# Antibody substitutions against DNA-directed RNA polymerase subunit omega

Target sequence: MARITVEDCLNQIPNRFKLTLAATYRARELVQGHAPRLDSKDKPTVTALREIASGLTGLEMLRKVPT

Starting antibody Fv, numbered sequentially along each chain: VH: EVQLVESGGGLVQPGGSLRLSCAASGFTSDIYSTNWVRQAPGKGLEWVGEIMLLGGLSTTHYAESVKGRFTISRDDSKNSLYLQMNSLKTEDTAVYYCARAEPEELPDGGFIPLFDPWGQGTTVTVSS VL: DIVMTQTPLSLSVTPGQPASISCKSSQSLVDIDGDTYLNWVLQKPGQSPQRLIYEASNRYSGVPDRFSGSGSGTDFTLKISRVEAEDVGVYYCMQTLGLLTFGQGTKLEIK

Computed backbone of the complex, before any changes:
């Protein structure tokens, strides 16, 4: 299993603050049972970061902010 | 009221250690940006490091001048931020601030970090 | 790292006269969504930093109208329309797009 770095995620979302928000919102979706966007045996937190680093999850998460 | 209170500063010899704390109260968001910033006497503001929680996964980054000597940690249950400083040098003499920002939603649906307030800081003096 | 450069580093102003402080960044502070990650803070003598401006041009609550921010991309300006004695201190620009970095500071004095 390859390690995920903040830099891998920043290549996709080059904004540290928005990365924090997107990763957290996506991790919360995965905890709630939403389907991962890649094959993953990892915990929701790591799965979210892997999705972001792969370009499968991005800034659209900020537009889905729970109300 | 919203507050940040830094503590744990003091006088220490070169090679010594200190642990700084930053207690936050009154903040409403459970997602926020956290950093340590310092100011040497008569100098400008200098970033020290950050702890970044990416979906709960903790990652840290440090200024080159403190890397390997300083460690940032965060305890969300106590709403607190910590800075463990080891192998202190005279050039680490400074006032240390914690810098915390919550997201501010903009009219276009974007988010920016809003740094408010700043604490009073805690003074670290490293002197032989 | 994003380098922030302020000019001038020192400014002496007659009360009631305007002041202008420039801040330049080594890369754009506007992200791909168009949000601007430039802030201004003031440190009055003997005090901790206090907030002034966020997103280049928005005043924090309690900041007087005489303070205004402008600019985009890499070039930003803080203006004080009529300097008052309470405005004395050091002004920093601060960017929040990457790892937090600050300009060198501009010391404002009354002459």
């Amino acid at each position: 299993m390859a390690r995920i770095t903040v830099e891998d995620c920043l290549n996709q979302i080059p904004n540290r603050f928005k990365l924090t928000l997107a990763a957290t919102y996506r991790a919360r979706e995965l905890v709630q049972g939403h389907a991962p966007r890649l094959d993953s045996k990892d915990k929701p937190t790591v799965t979210a970061l892997r999705e972001i680093a792969s370009g499968l999850t991005g800034l659209e998460m900020l537009r889905k902010v729970p109300t | 009221e919203v507050q940040l209170v830094e503590s744990g500063g003091g006088l220490v010899q070169p090679g010594g250690s200190l642990r700084l704390s930053c207690a936050a109260s009154g903040f409403t968001s459970d997602i926020y940006s956290t950093n340590w910033v310092r100011q040497a006497p008569g100098k400008g503001l200098e970033w020290v490091g950050e702890i970044m929680l990416l979906g709960g996964l903790s990652t840290t980054h440090y200024a080159e001048s403190v890397k390997g000597r300083f460690t940032i940690s965060r305890d969300d249950s106590k709403n607190s931020l910590y800075l463990q400083m080891n192998s202190l040098k005279t050039e680490d003499t400074a006032v240390y601030y914690c810098a915390r920002a919550e997201p501010e939603e903009l009219p276009d649906g974007g988010f920016i970090p809003l740094f408010d307030p700043w604490g009073q800081g805690t003074t670290v003096t490293v002197s032989s | 790292d994003i380098v922030m450069t302020q000019t001038p580093l020192s400014l002496s102003v007659t009360p009631g006269q305007p002041a202008s402080i420039s801040c330049k960044s080594s890369q754009s502070l506007v992200d791909i969504d168009g949000d601007t990650y430039l802030n201004w803070v003031l440190q009055k003598p003997g005090q901790s930093p206090q907030r002034l401006i966020y997103e280049a041009s928005n005043r924090y609550s309690g900041v007087p109208d005489r303070f205004s921010g402008s600019g985009s991309g890499t070039d930003f300006t803080l203006k004080i329309s009529r300097v008052e004695a309470e405005d004395v201190g050091v002004y920093y620009c601060m960017q929040t797009l990457g790892l937090l970095t600050f300009g060198q500071g501009t010391k404002l004095e009354i002459k």

All structures and binding outcomes here are computed, with each verdict resting on how a predicted interface scores.

## CDR-H3 and the target's hydrophobic patch

Step 1. In the starting design, the first reference, VH Phe111 touches target Leu21 and Leu62, and VH Pro113 touches target Phe17. What do VH F111S and P113D do?

Result: The variant comes out behind in the prediction. It cannot be placed reliably, perhaps because polar side chains suit this hydrophobic patch poorly.

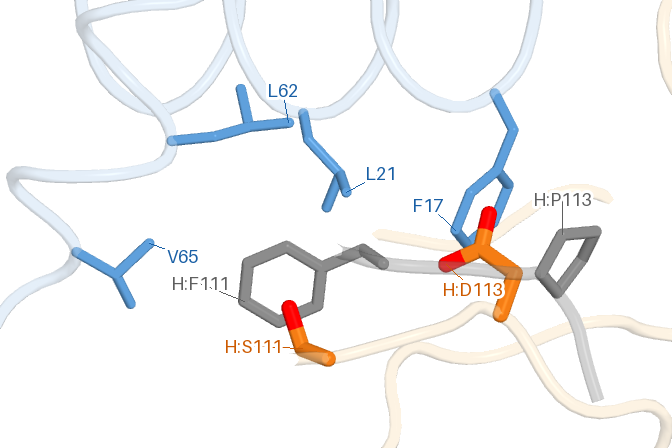
VH F111S and P113D overlaid on the earlier pose, with old side chains gray, new ones orange, and target Phe17, Leu21, Leu62 and Val65 blue. Only one of the repeated predictions is pictured each time, with dashes for its possible hydrogen bonds; the text goes by what most predictions agree on, which may be fewer bonds.

Step 2. VH Thr59 contacts target Val6, VH Pro113 target Phe17, and VL Asp31 target Asn15 and Lys18. How do VH T59M and P113R fare with VL D31N?

Result: They are inferior by the score. The pose shifts and VH Met59 adds target Glu7 and Leu10, but VH Arg113 finds no stable partner and VL Asn31 lacks the salt bridge to target Lys18. The losses probably outweigh the gain.

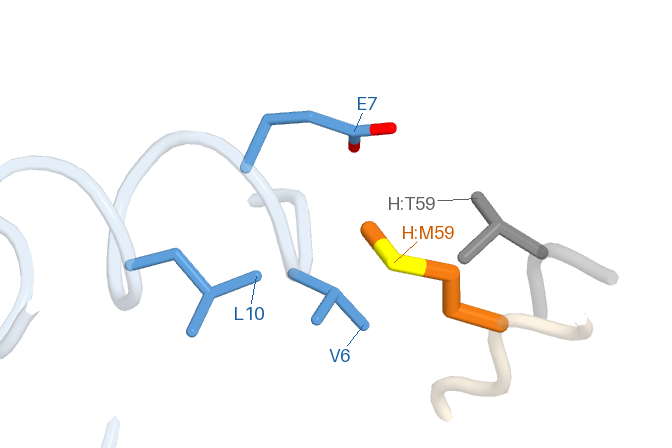
VH T59M beside target Val6, Glu7 and Leu10, in the new pose.

Step 3. VH Gly56 grazes target Thr45, while VH Ile112 brushes target Phe17 and VH Pro113 rests against it. What follows from VH G56A, I112V and P113M?

Result: This design comes out ahead in the prediction and becomes the reference. In a shifted pose, VH Met113 spans target Phe17, Thr20 and Leu21, while the other new residues make little contact. Flexible, nonpolar methionine plausibly fills the patch better, though its effect is not isolated.

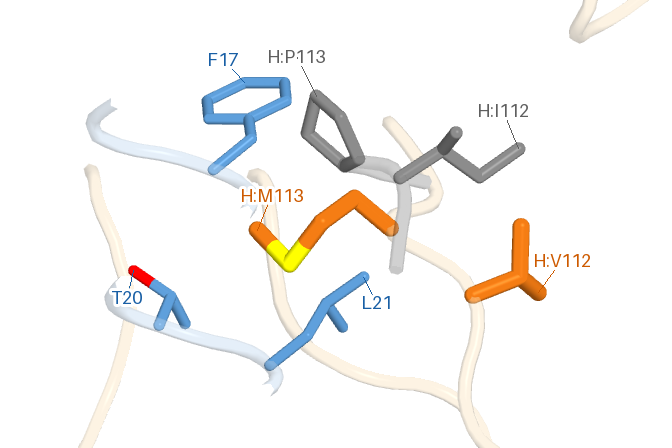
VH P113M and I112V beside target Phe17, Thr20 and Leu21, in the new pose.

Step 4. VH Phe111 now lies against target Thr24, Tyr25 and Arg28, VH Met113 covers the patch, and VL Tyr37 hydrogen-bonds to target Asn15. What about VH F111V and M113Q with VL Y37K?

Result: The prediction puts them far behind. No reliable pose emerges, suggesting that too much aromatic and nonpolar surface is gone.

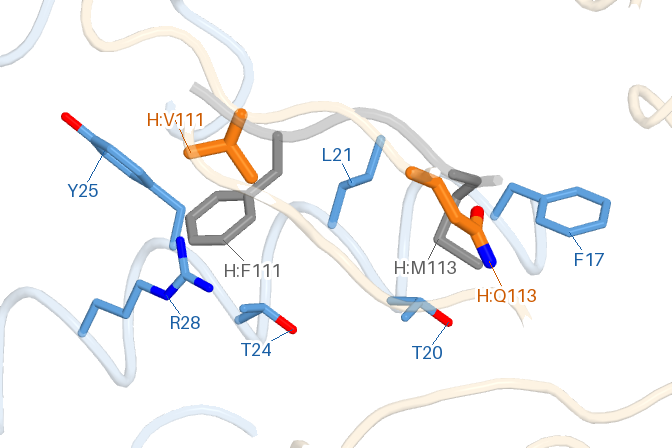
VH F111V and M113Q with target Phe17, Leu21, Tyr25 and Arg28.

## CDR-L3, CDR-H2 and the surface around target Arg16

Step 5. VH Ala101 touches target Phe17, VH Pro103 meets target Thr20, Leu21 and Thr24, and VL Gly98 makes a backbone hydrogen bond to target Arg16. How do VH A101Y and P103L fare with VL G98Y?

Result: The variant is far inferior by the score. VH Leu103 reaches target Phe17, Thr20 and Thr24, but neither tyrosine holds a contact, possibly for lack of room.

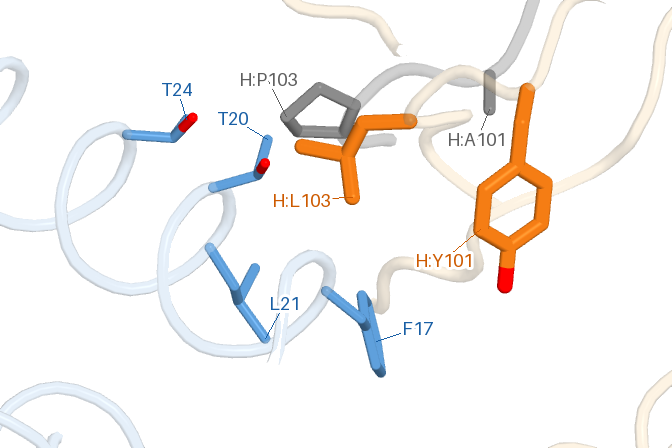
VH P103L and A101Y with target Phe17, Thr20, Leu21 and Thr24.

Step 6. VH Phe115 contacts target Phe17, and VL Gly98 bonds to target Arg16. What happens with VH F115D and VL G98L?

Result: The prediction is about level, so the reference stays. VH Asp115 disengages and VL Leu98 only brushes target Arg16. VL Tyr37 gains contact with target Phe17, which may compensate.

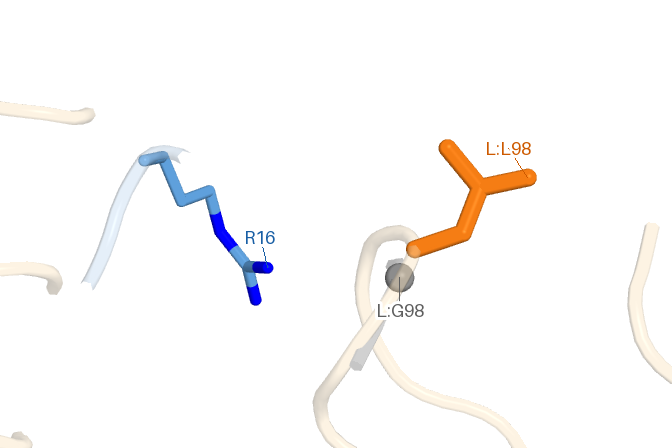
VL G98L beside target Arg16.

Step 7. VH Leu54 touches target Val6, Leu19 and Leu49, VH Leu57 touches target Ile4 and Thr5, and VL Asp31 pairs with target Lys18. What do VH L54V and L57I do alongside VL D31E?

Result: They come out behind in the prediction. VL Glu31 keeps the salt bridge and VH Ile57 adds target Val6, but VH Val54 retains only target Leu49. Valine may be too short.

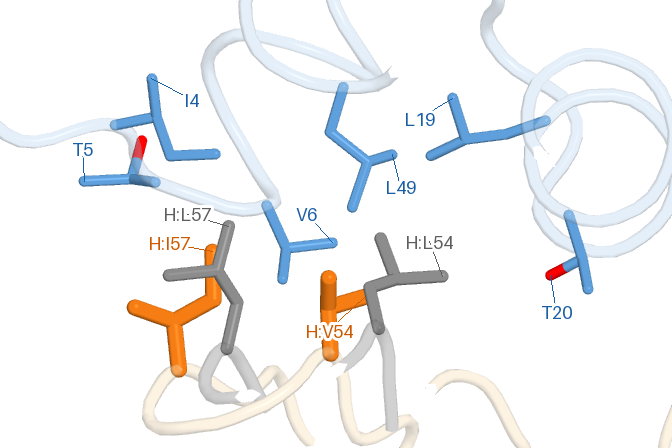
VH L57I and L54V with target Ile4, Thr5, Val6, Leu19 and Leu49.

Step 8. VH Leu54 has those same partners, while VL Thr96 touches target Phe17 and makes a backbone hydrogen bond to target Arg16. How do VH L54I and VL T96N compare?

Result: By the score, they are far inferior. VH Ile54 misses target Val6 and VL Asn96 loses the hydrogen bond, so exact shape may matter at either site.

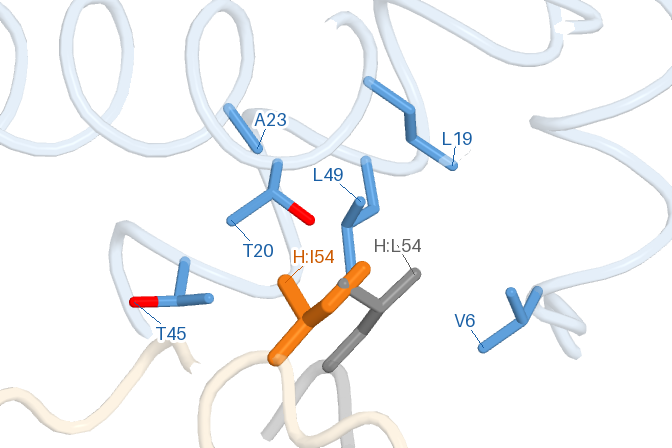
VH L54I with target Val6, Leu19 and Leu49.

Step 9. Target Arg16 forms a salt bridge with VH Glu50, bonds to VL Thr96 and grazes VL Leu99. What follows from VH E50D with VL T96N and L99Y?

Result: This combination falls far behind in the prediction. The bridge survives and VL Tyr99 leans on target Arg16, but VH Asp50 loses its packing there and VL Asn96 again lacks the backbone bond. VL T96N is a recurring suspect, though never tested alone.

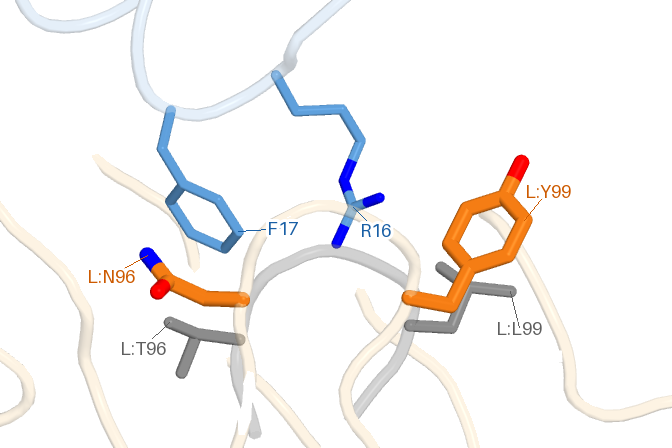
VL T96N and L99Y with target Arg16 and Phe17.

## The salt bridges to target Arg28 and Lys18

Step 10. VH Glu105 pairs with target Arg28, and VH Phe111 covers target Thr24, Tyr25 and Arg28. What do VH E105V and F111L do?

Result: The pair is inferior by the score. VH Leu111 still meets target Thr24 and Tyr25, but both positions release target Arg28, a likely cost of removing the charge and the ring.

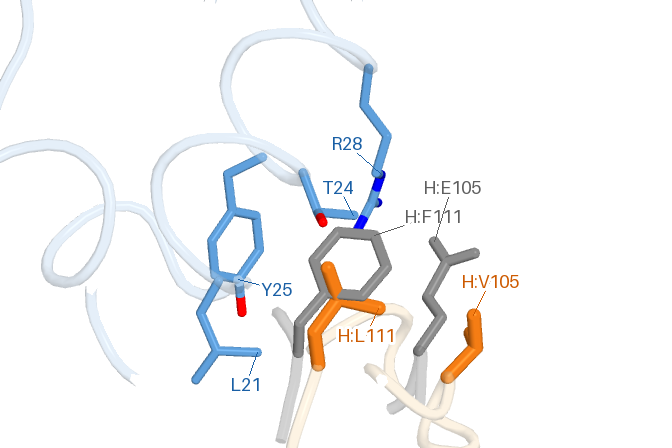
VH F111L and E105V with target Leu21, Thr24, Tyr25 and Arg28.

Step 11. With VH Glu105 bridging to target Arg28 and VL Gly98 bonding to target Arg16, how do VH E105D and VL G98M fare?

Result: They are superior by the score and enter the reference. Both interactions persist, while VH Phe111 gains target Leu21 and VL Tyr37 gains target Phe17. This added packing may explain the gain, which cannot be assigned to either substitution alone.

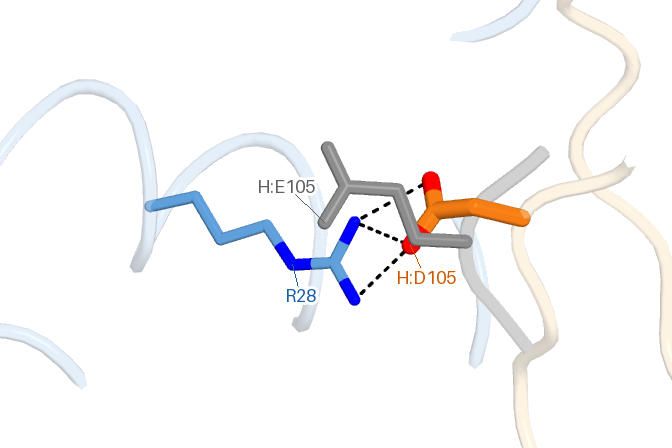
VH E105D beside target Arg28.

Step 12. VL Asp31 pairs with target Lys18, and VL Leu100 skims target Arg16. What about VL D31W and L100W?

Result: The design comes out behind in the prediction. VL Trp31 touches target Pro14, Asn15, Lys18 and Leu59, while VL Trp100 has no lasting partner. The extra surface apparently cannot repay lost salt bridges to target Lys18 and Arg63 and lost backbone bonds to target Arg16.

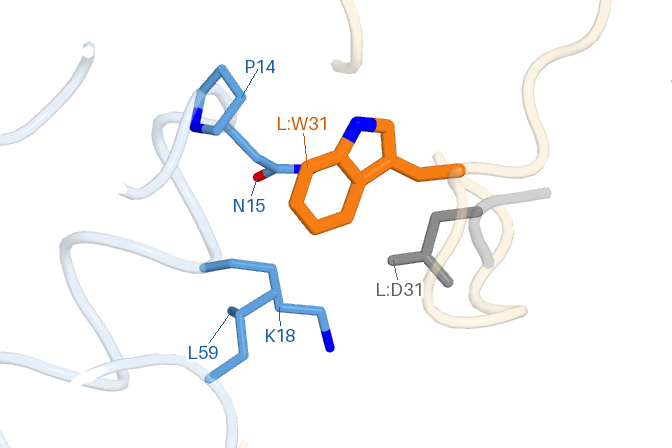
VL D31W with target Pro14, Asn15, Lys18 and Leu59.

## The VH loops and the CDR-L3 backbone

Step 13. VH Leu57 rests on target Ile4 and Thr5, and VL Leu99 grazes target Arg16. How do VH L57W and VL L99I compare?

Result: They prove far inferior by the score. VH Trp57 trades target Thr5 for Leu49, and VL Ile99 remains marginal. Tryptophan may be too bulky, but the contacts do not explain so large a drop.

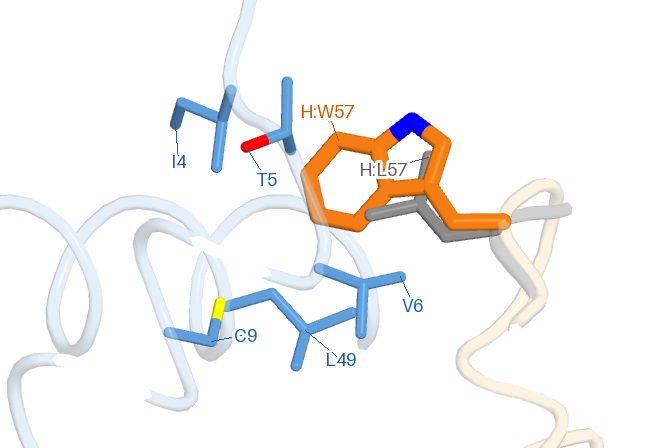
VH L57W with target Ile4, Thr5 and Leu49.

Step 14. VH Gly109 has no regular target partner, whereas VL Leu97 makes a backbone hydrogen bond to target Arg16. What do VH G109S and VL L97N do?

Result: The prediction places them behind. VH Ser109 gains no contact, VL Asn97 loses the bond, and the VH Asp105 bridge to target Arg28 disappears. Either substitution might disturb its loop's shape.

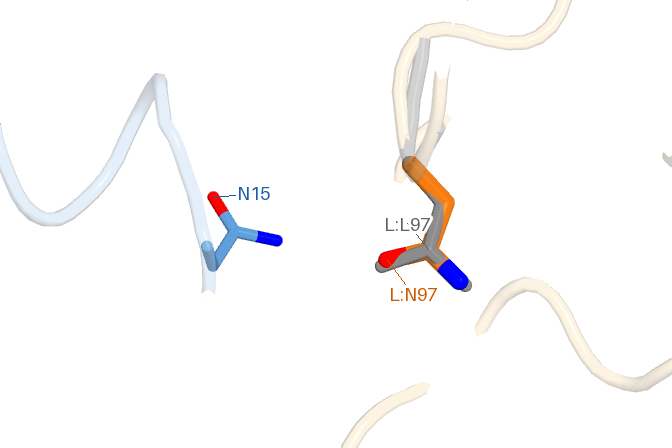
VL L97N beside target Asn15.

Step 15. VH Ile31 touches target Thr20, Ala23 and Thr45, while VH Leu53 makes no consistent contact. What follows from VH I31V and L53V?

Result: The variant comes out ahead in the prediction and becomes the reference. VH Val31 keeps only target Thr20, but VH Asp30 now hydrogen-bonds to target Thr45 and VH Leu54 reaches target Thr20. Smaller side chains may let their neighbours settle closer.

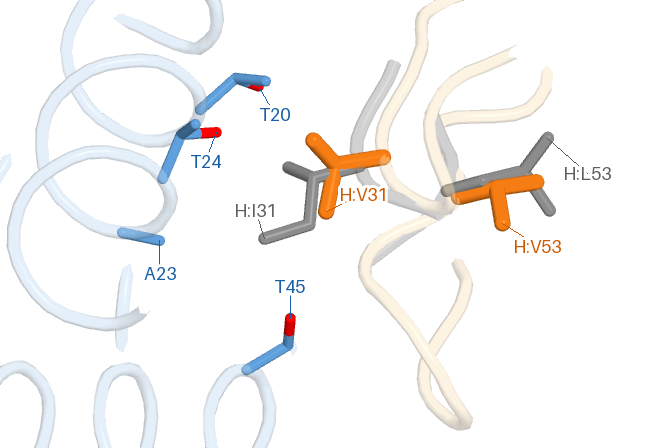
VH I31V and L53V with target Thr20, Ala23, Thr24 and Thr45.

Step 16. VH Met113 spans target Phe17, Thr20 and Leu21, and VL Leu97 bonds to target Arg16. How do VH M113V and VL L97I fare?

Result: They land far behind in the prediction. The pose moves, VH Val113 holds only target Phe17, and VL Ile97 loses the backbone bond. Hydrophobicity seems insufficient without suitable reach and shape.

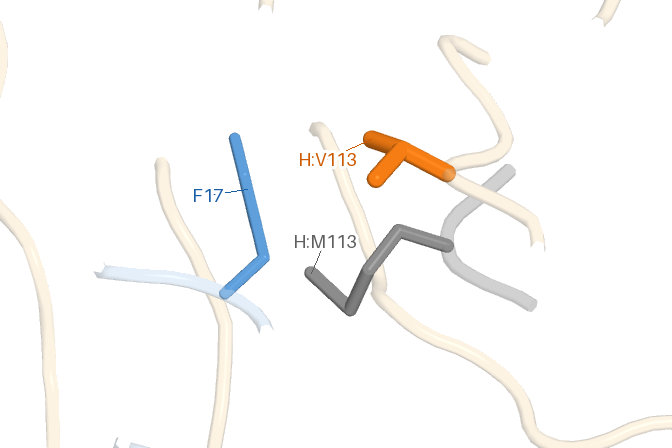
VH M113V beside target Phe17, in the new pose.

Step 17. VH Ser33 brushes target Phe17, and VL Met98 bonds to target Arg16. What happens with VH S33Y and VL M98E?

Result: This design is far inferior by the score. VH Tyr33 presses against target Arg16 and Phe17, but VL positions 96 to 98 all lose their backbone bonds to that arginine. The new ring or the new charge may displace it.

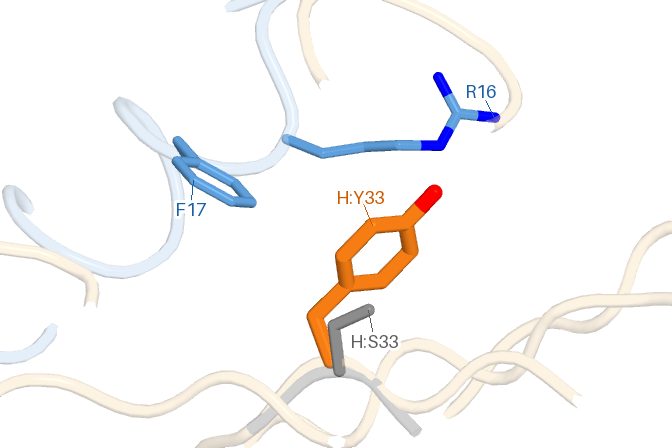
VH S33Y with target Arg16 and Phe17.

## The whole interface

The best design comes from step 15 and is far ahead of the start in the prediction. It carries VH I31V, L53V, G56A, E105D, I112V and P113M, plus VL G98M.

Final sequence: VH: EVQLVESGGGLVQPGGSLRLSCAASGFTSDVYSTNWVRQAPGKGLEWVGEIMVLGALSTTHYAESVKGRFTISRDDSKNSLYLQMNSLKTEDTAVYYCARAEPEDLPDGGFVMLFDPWGQGTTVTVSS VL: DIVMTQTPLSLSVTPGQPASISCKSSQSLVDIDGDTYLNWVLQKPGQSPQRLIYEASNRYSGVPDRFSGSGSGTDFTLKISRVEAEDVGVYYCMQTLMLLTFGQGTKLEIK

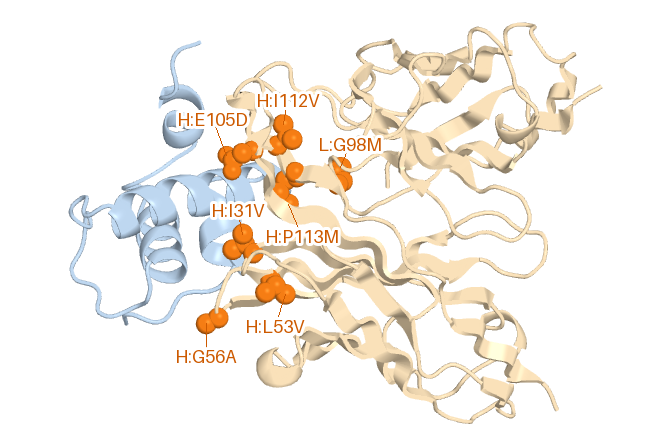
The final complex, with the target pale blue, the binder pale orange and substituted side chains as orange spheres.

The predictions favor nonpolar packing along the target helix from Phe17 to Tyr25, supplied by a long VH Met113, an aromatic VH Phe111 and a compact VH Pro103. They also favor leucines at VH 54 and 57, facing target Ile4, Val6, Leu19 and Leu49.

The target's basic residues are best matched by acids: VH Glu50 for Arg16, VH Asp105 for Arg28, and VL Asp31, Asp33 and Asp35 for Lys18. VL Thr96, Leu97 and Met98 add backbone bonds to target Arg16, while VL Tyr37 engages target Asn15 and Phe17.

Because the substitutions come in groups, individual preferences remain inferences. With that caution, the predictions argue against polar or shorter replacements for VH Phe111 and Met113, beta-branching at VH 54, removing the acids that form these bridges, and adding large rings at VH 33, 57 or 101.